# Mutations in an antibody Fv directed at a glutaredoxin domain

A protein surface that mixes aromatic rings, charged side chains and exposed backbone poses a chemical problem: a binder must cover the nonpolar groups while replacing the hydrogen bonds that polar groups made with water. The surface examined here belonged to a glutaredoxin domain-containing protein from Pentapetalae. All structures were predicted, and every binding outcome was inferred from them without measurement.

Target sequence: MDRVRELASKKAAVIFTKSSCYMCHSITQLFYELGASPAVHELDKDAYGREMEWALRSMGCNPSVPAVFIGGKFVGSSKDVISLHVDGSLKQMLMAAKAIWF

Starting Fv: VH: QVQLVQSGAEVKKPGASVKVSCKASGYNITYYGIHWVRQAPGQGLEWMGYILFEDGNTRYNEKFKGKATMTSDTSASTAYMELSSLRSDDTAVYYCARINRPRPTMLYWGQGTTVTVSS VL: DIVMTQSPSTLSASVGDRVTITCKASQSIYDNLAWYQQKPGKAPKLLISDTDKLQSGVPSRFSGSGSGTEFTLTISSLQPDDFATYFCQQHHDNRITFGQGTKLEIK

Here is the predicted structure of the unmutated complex.
Amino acid sequence: MDRVRELASKKAAVIFTKSSCYMCHSITQLFYELGASPAVHELDKDAYGREMEWALRSMGCNPSVPAVFIGGKFVGSSKDVISLHVDGSLKQMLMAAKAIWF
Amino acid sequence: QVQLVQSGAEVKKPGASVKVSCKASGYNITYYGIHWVRQAPGQGLEWMGYILFEDGNTRYNEKFKGKATMTSDTSASTAYMELSSLRSDDTAVYYCARINRPRPTMLYWGQGTTVTVSS
Amino acid sequence: DIVMTQSPSTLSASVGDRVTITCKASQSIYDNLAWYQQKPGKAPKLLISDTDKLQSGVPSRFSGSGSGTEFTLTISSLQPDDFATYFCQQHHDNRITFGQGTKLEIK
Repeated sequence: MDRVRELASKKAAVIFTKSSCYMCHSITQLFYELGASPAVHELDKDAYGREMEWALRSMGCNPSVPAVFIGGKFVGSSKDVISLHVDGSLKQMLMAAKAIWF
Repeated sequence: QVQLVQSGAEVKKPGASVKVSCKASGYNITYYGIHWVRQAPGQGLEWMGYILFEDGNTRYNEKFKGKATMTSDTSASTAYMELSSLRSDDTAVYYCARINRPRPTMLYWGQGTTVTVSS
Repeated sequence: DIVMTQSPSTLSASVGDRVTITCKASQSIYDNLAWYQQKPGKAPKLLISDTDKLQSGVPSRFSGSGSGTEFTLTISSLQPDDFATYFCQQHHDNRITFGQGTKLEIK
């Protein structure tokens, strides 16, 4: 049950994905462009993937992937991340969490 | 080709300061910081921090705050690191380096600058 | 702070030997581990990033493995050019820390 919270707390930027999700790839590439190196966890390749997907939905992540955490804090899915990127808040959140290396 | 060229060796007395330079070329310097890493004689490597060319922002290893001051001159493509109040245990080789973004792994290194502090 | 502990401190070996160097982290760093080679009087050279990803131009006799807290660098058939000091480096947290090094010497 706490596997999502455990994984999300272990790195400054964490993205839960599915291997067939094109938006997951796009969000991951956005993080790389900003200079972050997120931990990527593929739900469809994890033994507890269904439990984690249920947990993410119960946290309000819609769609359930990509699910993004910065500094251990849930940020949202692709729409939320893109919105934060456009207004500059995403980079600020990543810098505050020490997730960006130059 | 990426190149980092450092200033020459320095011999200083305790209490003095020293400023080491690192001139970068062969890439867009506004996309990367310049990292500083020290290696005392016969010892391992210690990451000191980095500085950005674009805005001069720095990120220091807490151990070196107050000892090291990093600055940059974008027009000269040069980063600087100044060590203040030198002590004999500041004797080391000081490297500048650039990472292989997004990972903080040091792909390109300067040749190193030996700083010797002796009375 | 994440402490990186290398073993052994010094390793004596002959050309052709298979050698293994170990790096242990004080907490899980997942796969956020790099290896460097350093020869006397020279800057370190990046060999491996992300535990097992060889840098371009690094001979295939070098390999890395591990995860979590324990990592190894393996040289499958030691060459004269491989006698050097090797450092591991973690990049999991908001800091960069290095192991204290392993000196690989000719027997």

Residues are numbered sequentially along each chain, without an antibody numbering scheme. Antibody residues carry the prefix VH or VL, and unprefixed residues belong to the target. Each mutant was made from, and compared with, the best design at that point, termed the parent.

## 1. VH Y50K and VH R59K

The VH Y50K/R59K mutant was predicted to bind worse than the parent. In CDR-H2, VH Y50 had packed against W101 and F102, and VH R59 against K98 and W101. The mutant could not be placed reliably on the target. Replacing a ring with a charge beside two aromatic residues was plausibly costly, but the mutations were not separated.

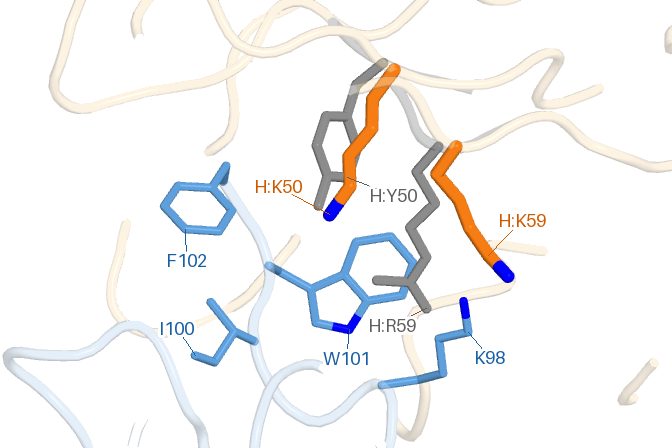
VH Y50K and VH R59K overlaid on the parent's pose, with old side chains gray, new ones orange, and target K98, I100, W101 and F102 blue. The close-ups each come from a single predicted structure, whose polar contacts are dashed; the description keeps to bonds found in a majority of the models.

## 2. VL N94Q and VL R95P

The Fv with VL N94Q/R95P was expected to bind less avidly than the parent. In CDR-L3, VL N94 had rested against K98, while VL R95 had only grazed W101. No dependable pose emerged. Proline may have distorted the loop, although the longer glutamine could also have contributed.

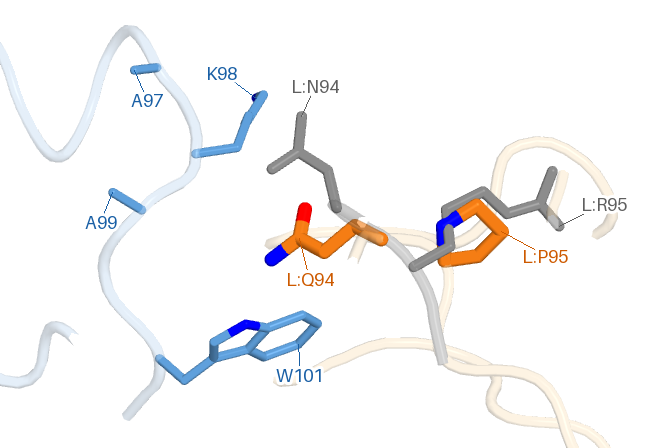
VL N94Q and VL R95P overlaid on the parent's pose, near target A97, K98, A99 and W101.

## 3. VL N32I and VL R95T

Predicted affinity following VL N32I/R95T was far higher, and this mutant became the parent. In CDR-L1, VL N32 had scarcely reached K11, whereas VL I32 packed against Y32 on a target helix. VL T95 made only glancing contacts with K11 and W101.

The pose shifted. VH Y50 gained a hydrogen bond to the I100 backbone, and VH P102 moved from G35 to E33. VH H35 and VH R101 lost contacts with W101, and the arginine approached the like-charged K91. Nonpolar packing on the target tyrosine and removal of a bulky cation from CDR-L3 may both have helped; neither was isolated.

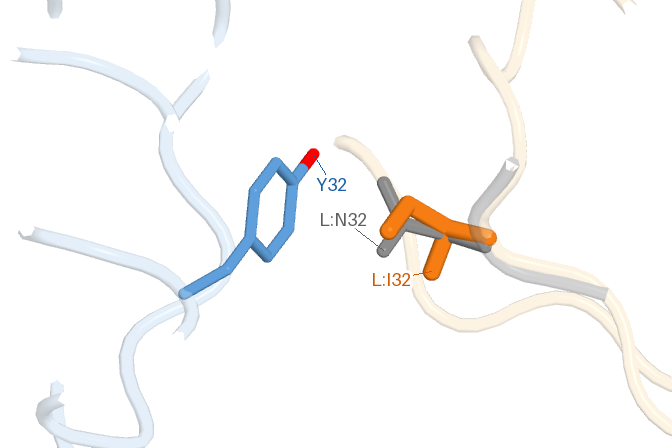
VL N32I beside target Y32, with the previous Fv overlaid on the new pose.

## 4. VL Y30D

With VL Y30D applied, modelled binding was greatly reduced. The CDR-L1 tyrosine had lain against V40 on a target strand, but aspartate found no lasting contact. The pose shifted, reversing the VH contact changes seen in mutant 3, which suggested that the ring helped hold the Fv in its new orientation.

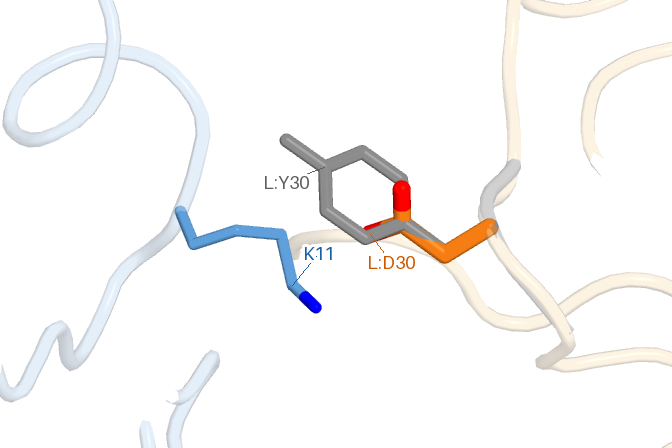
VL Y30D and target K11, with the parent overlaid on the mutant's pose.

## 5. VH R59W

Set against the parent, VH R59W was far inferior in predicted binding. Arginine had packed against W101, whereas tryptophan met K98 instead. VH H35 regained contact with W101, but VH Y50 lost its hydrogen bond to the I100 backbone. The rigid indole apparently fitted this space less well than a long, flexible cation.

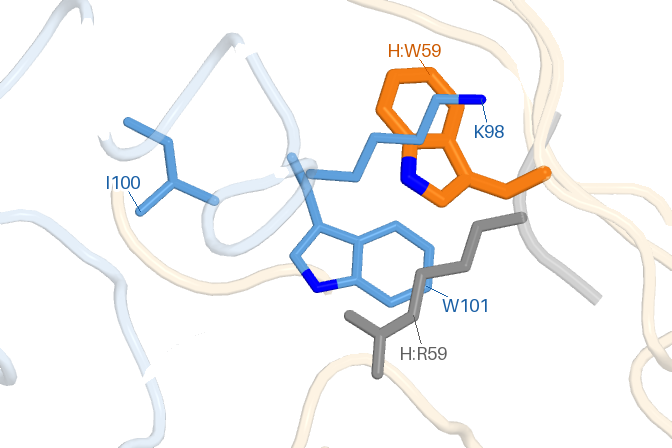
VH R59W with target K98, I100 and W101.

## 6. VH Y32L

When introduced into the parent, VH Y32L had little effect on computed binding and was not retained. Both side chains at this CDR-H1 position merely brushed F102, consistent with a peripheral role. A hydrogen bond gained between VH R101 and the W101 backbone may have offset the one lost between VH Y50 and I100.

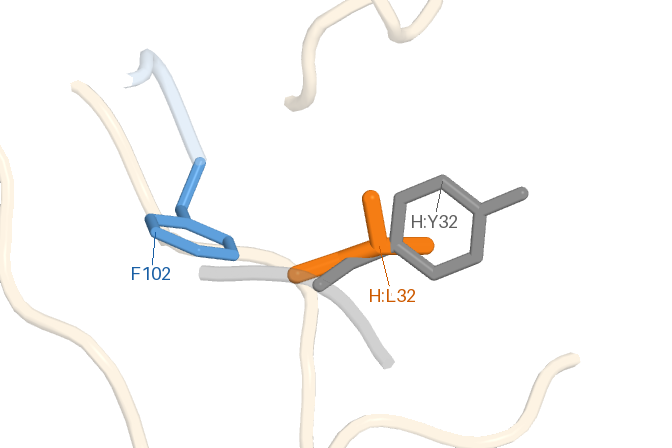
VH Y32L beside target F102.

## 7. VL D93I

The VL D93I mutant was predicted to bind far worse. The CDR-L3 aspartate had formed a salt bridge with K11 and packed against A39. Isoleucine touched both residues but could not pair with the lysine's charge. That loss probably outweighed a new hydrogen bond from VH R59 to the K98 backbone.

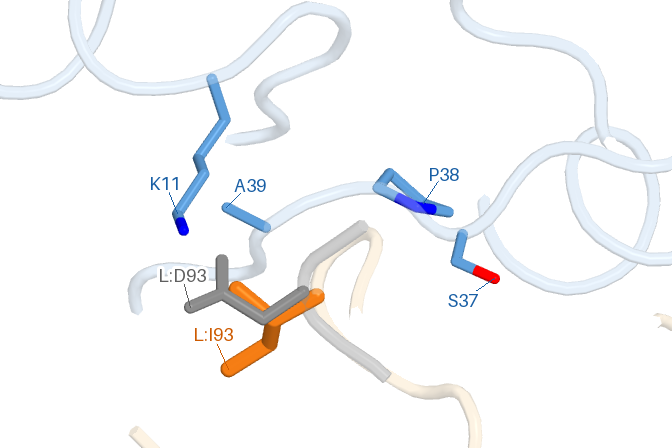
VL D93I with target K11, S37, P38 and A39.

## 8. VH Y50I and VH R103E

The Fv with VH Y50I/R103E was expected to bind far less avidly. VH Y50 had bonded to the I100 backbone and contacted W101 and F102. In CDR-H3, VH R103 had packed against target Y32, bonded to its backbone and formed a salt bridge with E33. The mutant's pose was uncertain. Either loss of the phenol ring or repulsion between glutamate and E33 could have been responsible.

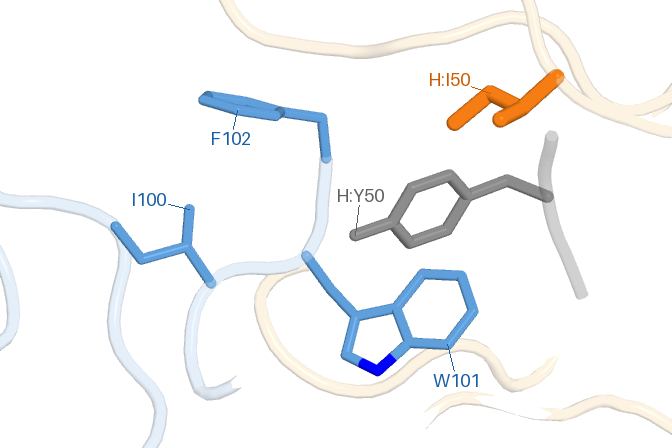
VH Y50I with target I100, W101 and F102.

## 9. VL N94E

Computed affinity following VL N94E was higher, and the mutation was carried forward. Asparagine had contributed a main-chain hydrogen bond with S37. Glutamate kept it, packed against K11 and A12, and added hydrogen bonds to the backbone of A12 and A13. Its reach and carboxylate probably suited the amide groups at this loop-to-strand junction, outweighing the loss of VH R103 packing against target Y32.

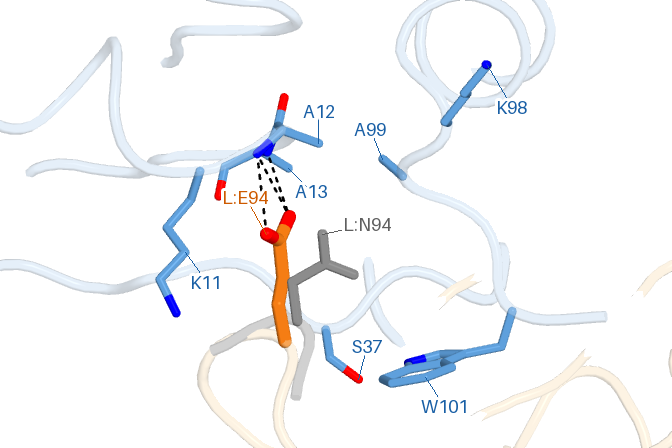
VL N94E with target residues including K11, A12, A13 and S37.

## 10. VH R59V

With VH R59V applied, predicted binding was sharply reduced. Arginine had reached W101, but valine made no persistent contact, presumably because it was too short. The effects extended to CDR-L3: VL H91 left target Y32 and S37 for W101, and VL H92 lost its hydrogen bond to target Y32, which VL Y30 now touched.

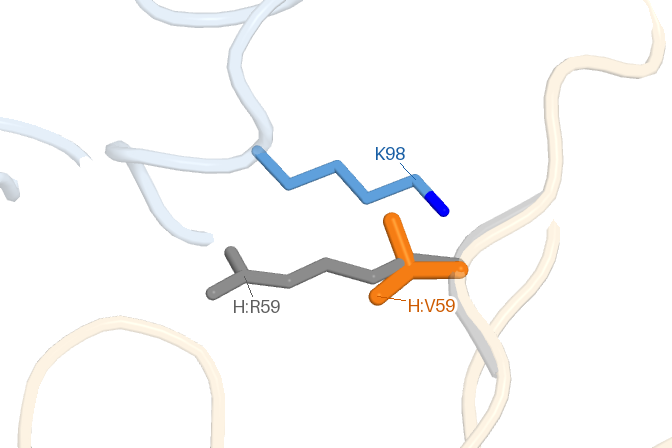
VH R59V and target K98, with the parent overlaid on the mutant's pose.

## 11. VL I32V

Compared with the parent, VL I32V was superior in modelled binding and replaced it. Both side chains packed against target Y32, so the contacts did not explain the gain. Valine, one carbon smaller, may simply have fitted more easily against the ring.

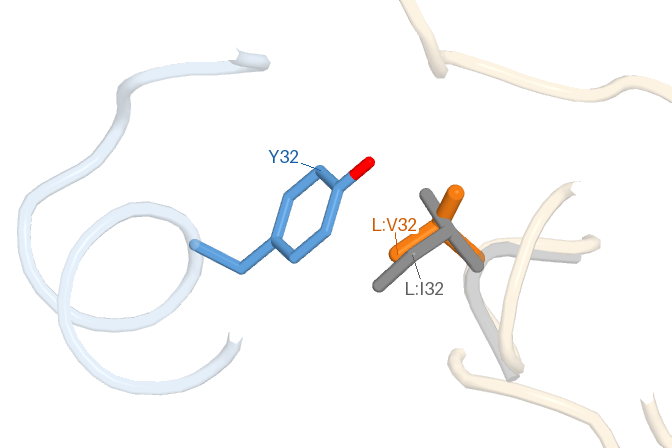
VL I32V beside target Y32.

## 12. VL H92N

Introducing VL H92N severely impaired predicted binding. The CDR-L3 histidine had hydrogen-bonded to target Y32 and packed against V40, whereas asparagine only skimmed W101. Nearby, VL Y30 lost contact with V40, and VL H91 with target Y32. A small amide apparently could not reproduce the imidazole's combination of polarity and packing surface.

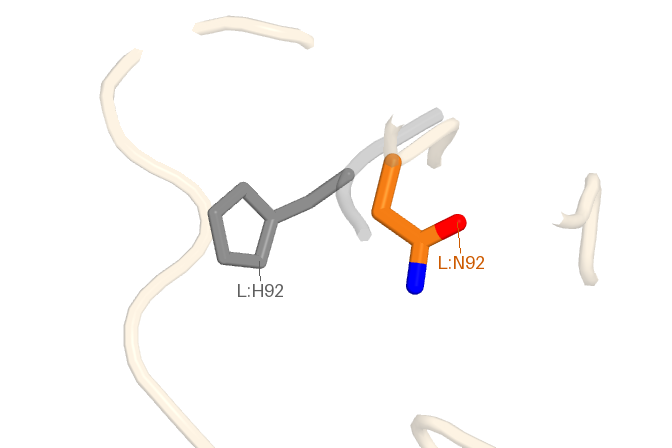
VL H92N, with the parent overlaid on the mutant's pose and no target residue near enough to be drawn.

## 13. VH H35N

The VH H35N mutant was predicted to bind far worse. The CDR-H1 histidine had hydrogen-bonded to the backbone of F102, the last target residue. Asparagine may have been too short to do so, although the lack of a reliable pose left this unconfirmed.

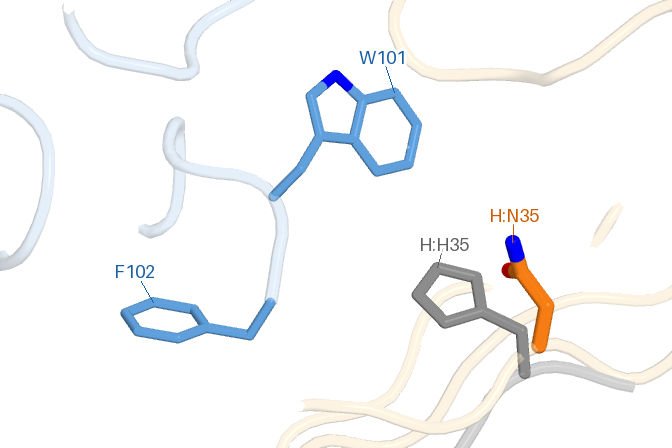
VH H35N overlaid on the parent's pose, near target W101 and F102.

## 14. VH R103F

The Fv with VH R103F was expected to bind much less avidly. Phenylalanine lay against S37 and supplied neither the salt bridge to E33 nor the hydrogen bond to the target Y32 backbone. The salt bridge between VL D93 and K11 also disappeared. Nonpolar bulk seemed a poor substitute for a cationic donor at this helix.

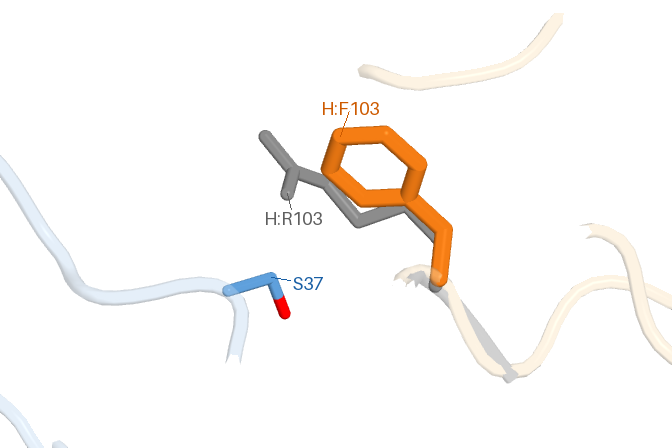
VH R103F and target S37, with the parent overlaid on the mutant's pose.

## 15. VH R59K and VH R101K

Predicted affinity following VH R59K/R101K was essentially unchanged, and the parent was kept. Like the arginines, VH K59 packed against W101 and VH K101, in CDR-H3, against F102. The close approach of like charges at K91 disappeared, as did VL Y30 packing against V40. Long cations appeared interchangeable here, making VH Y50K the likelier liability in mutant 1, although that parent differed.

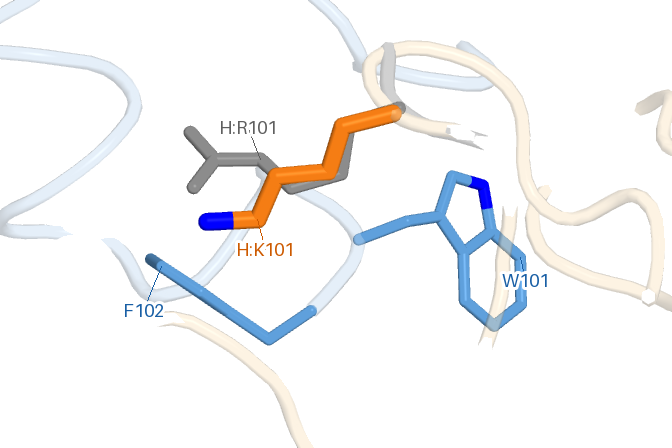
VH R101K with target W101 and F102.

## What the predictions favored

The best design was mutant 11, which carried VL N32V, VL N94E and VL R95T relative to the start. It was predicted to bind far better than the starting Fv, with a confidently modelled interface.

Final Fv: VH: QVQLVQSGAEVKKPGASVKVSCKASGYNITYYGIHWVRQAPGQGLEWMGYILFEDGNTRYNEKFKGKATMTSDTSASTAYMELSSLRSDDTAVYYCARINRPRPTMLYWGQGTTVTVSS VL: DIVMTQSPSTLSASVGDRVTITCKASQSIYDVLAWYQQKPGKAPKLLISDTDKLQSGVPSRFSGSGSGTEFTLTISSLQPDDFATYFCQQHHDETITFGQGTKLEIK

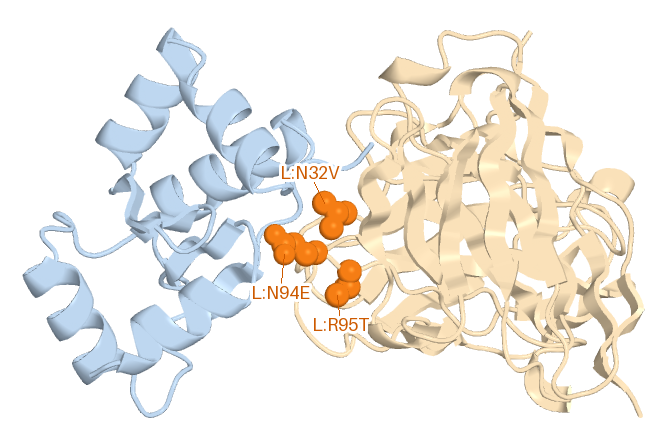
The final complex, with the target pale blue, the Fv pale orange and side chains differing from the start as orange spheres.

Around target W101 and F102, the predictions favored an aromatic and aliphatic enclosure built from VH W47, VH Y50, VH L52, VH I99, VH P104 and VL I96, although only the tyrosine was varied. They also favored histidine at VH 35 to bind the backbone and a long, flexible cation at VH 59.

Near target Y32 and V40, they favored a small branched hydrophobe at VL 32, tyrosine at VL 30 and histidine at VL 92. The preferred charges each had a partner: VH R103 with E33, VL D93 with K11, and VL E94 with the backbone of A12 and A13. Threonine at VL 95 was retained, but its own contribution was unresolved.

The predictions argued against replacing salt-bridging residues with hydrophobes, exchanging interface rings for small polar groups, or placing either a short or a bulky nonpolar side chain at VH 59.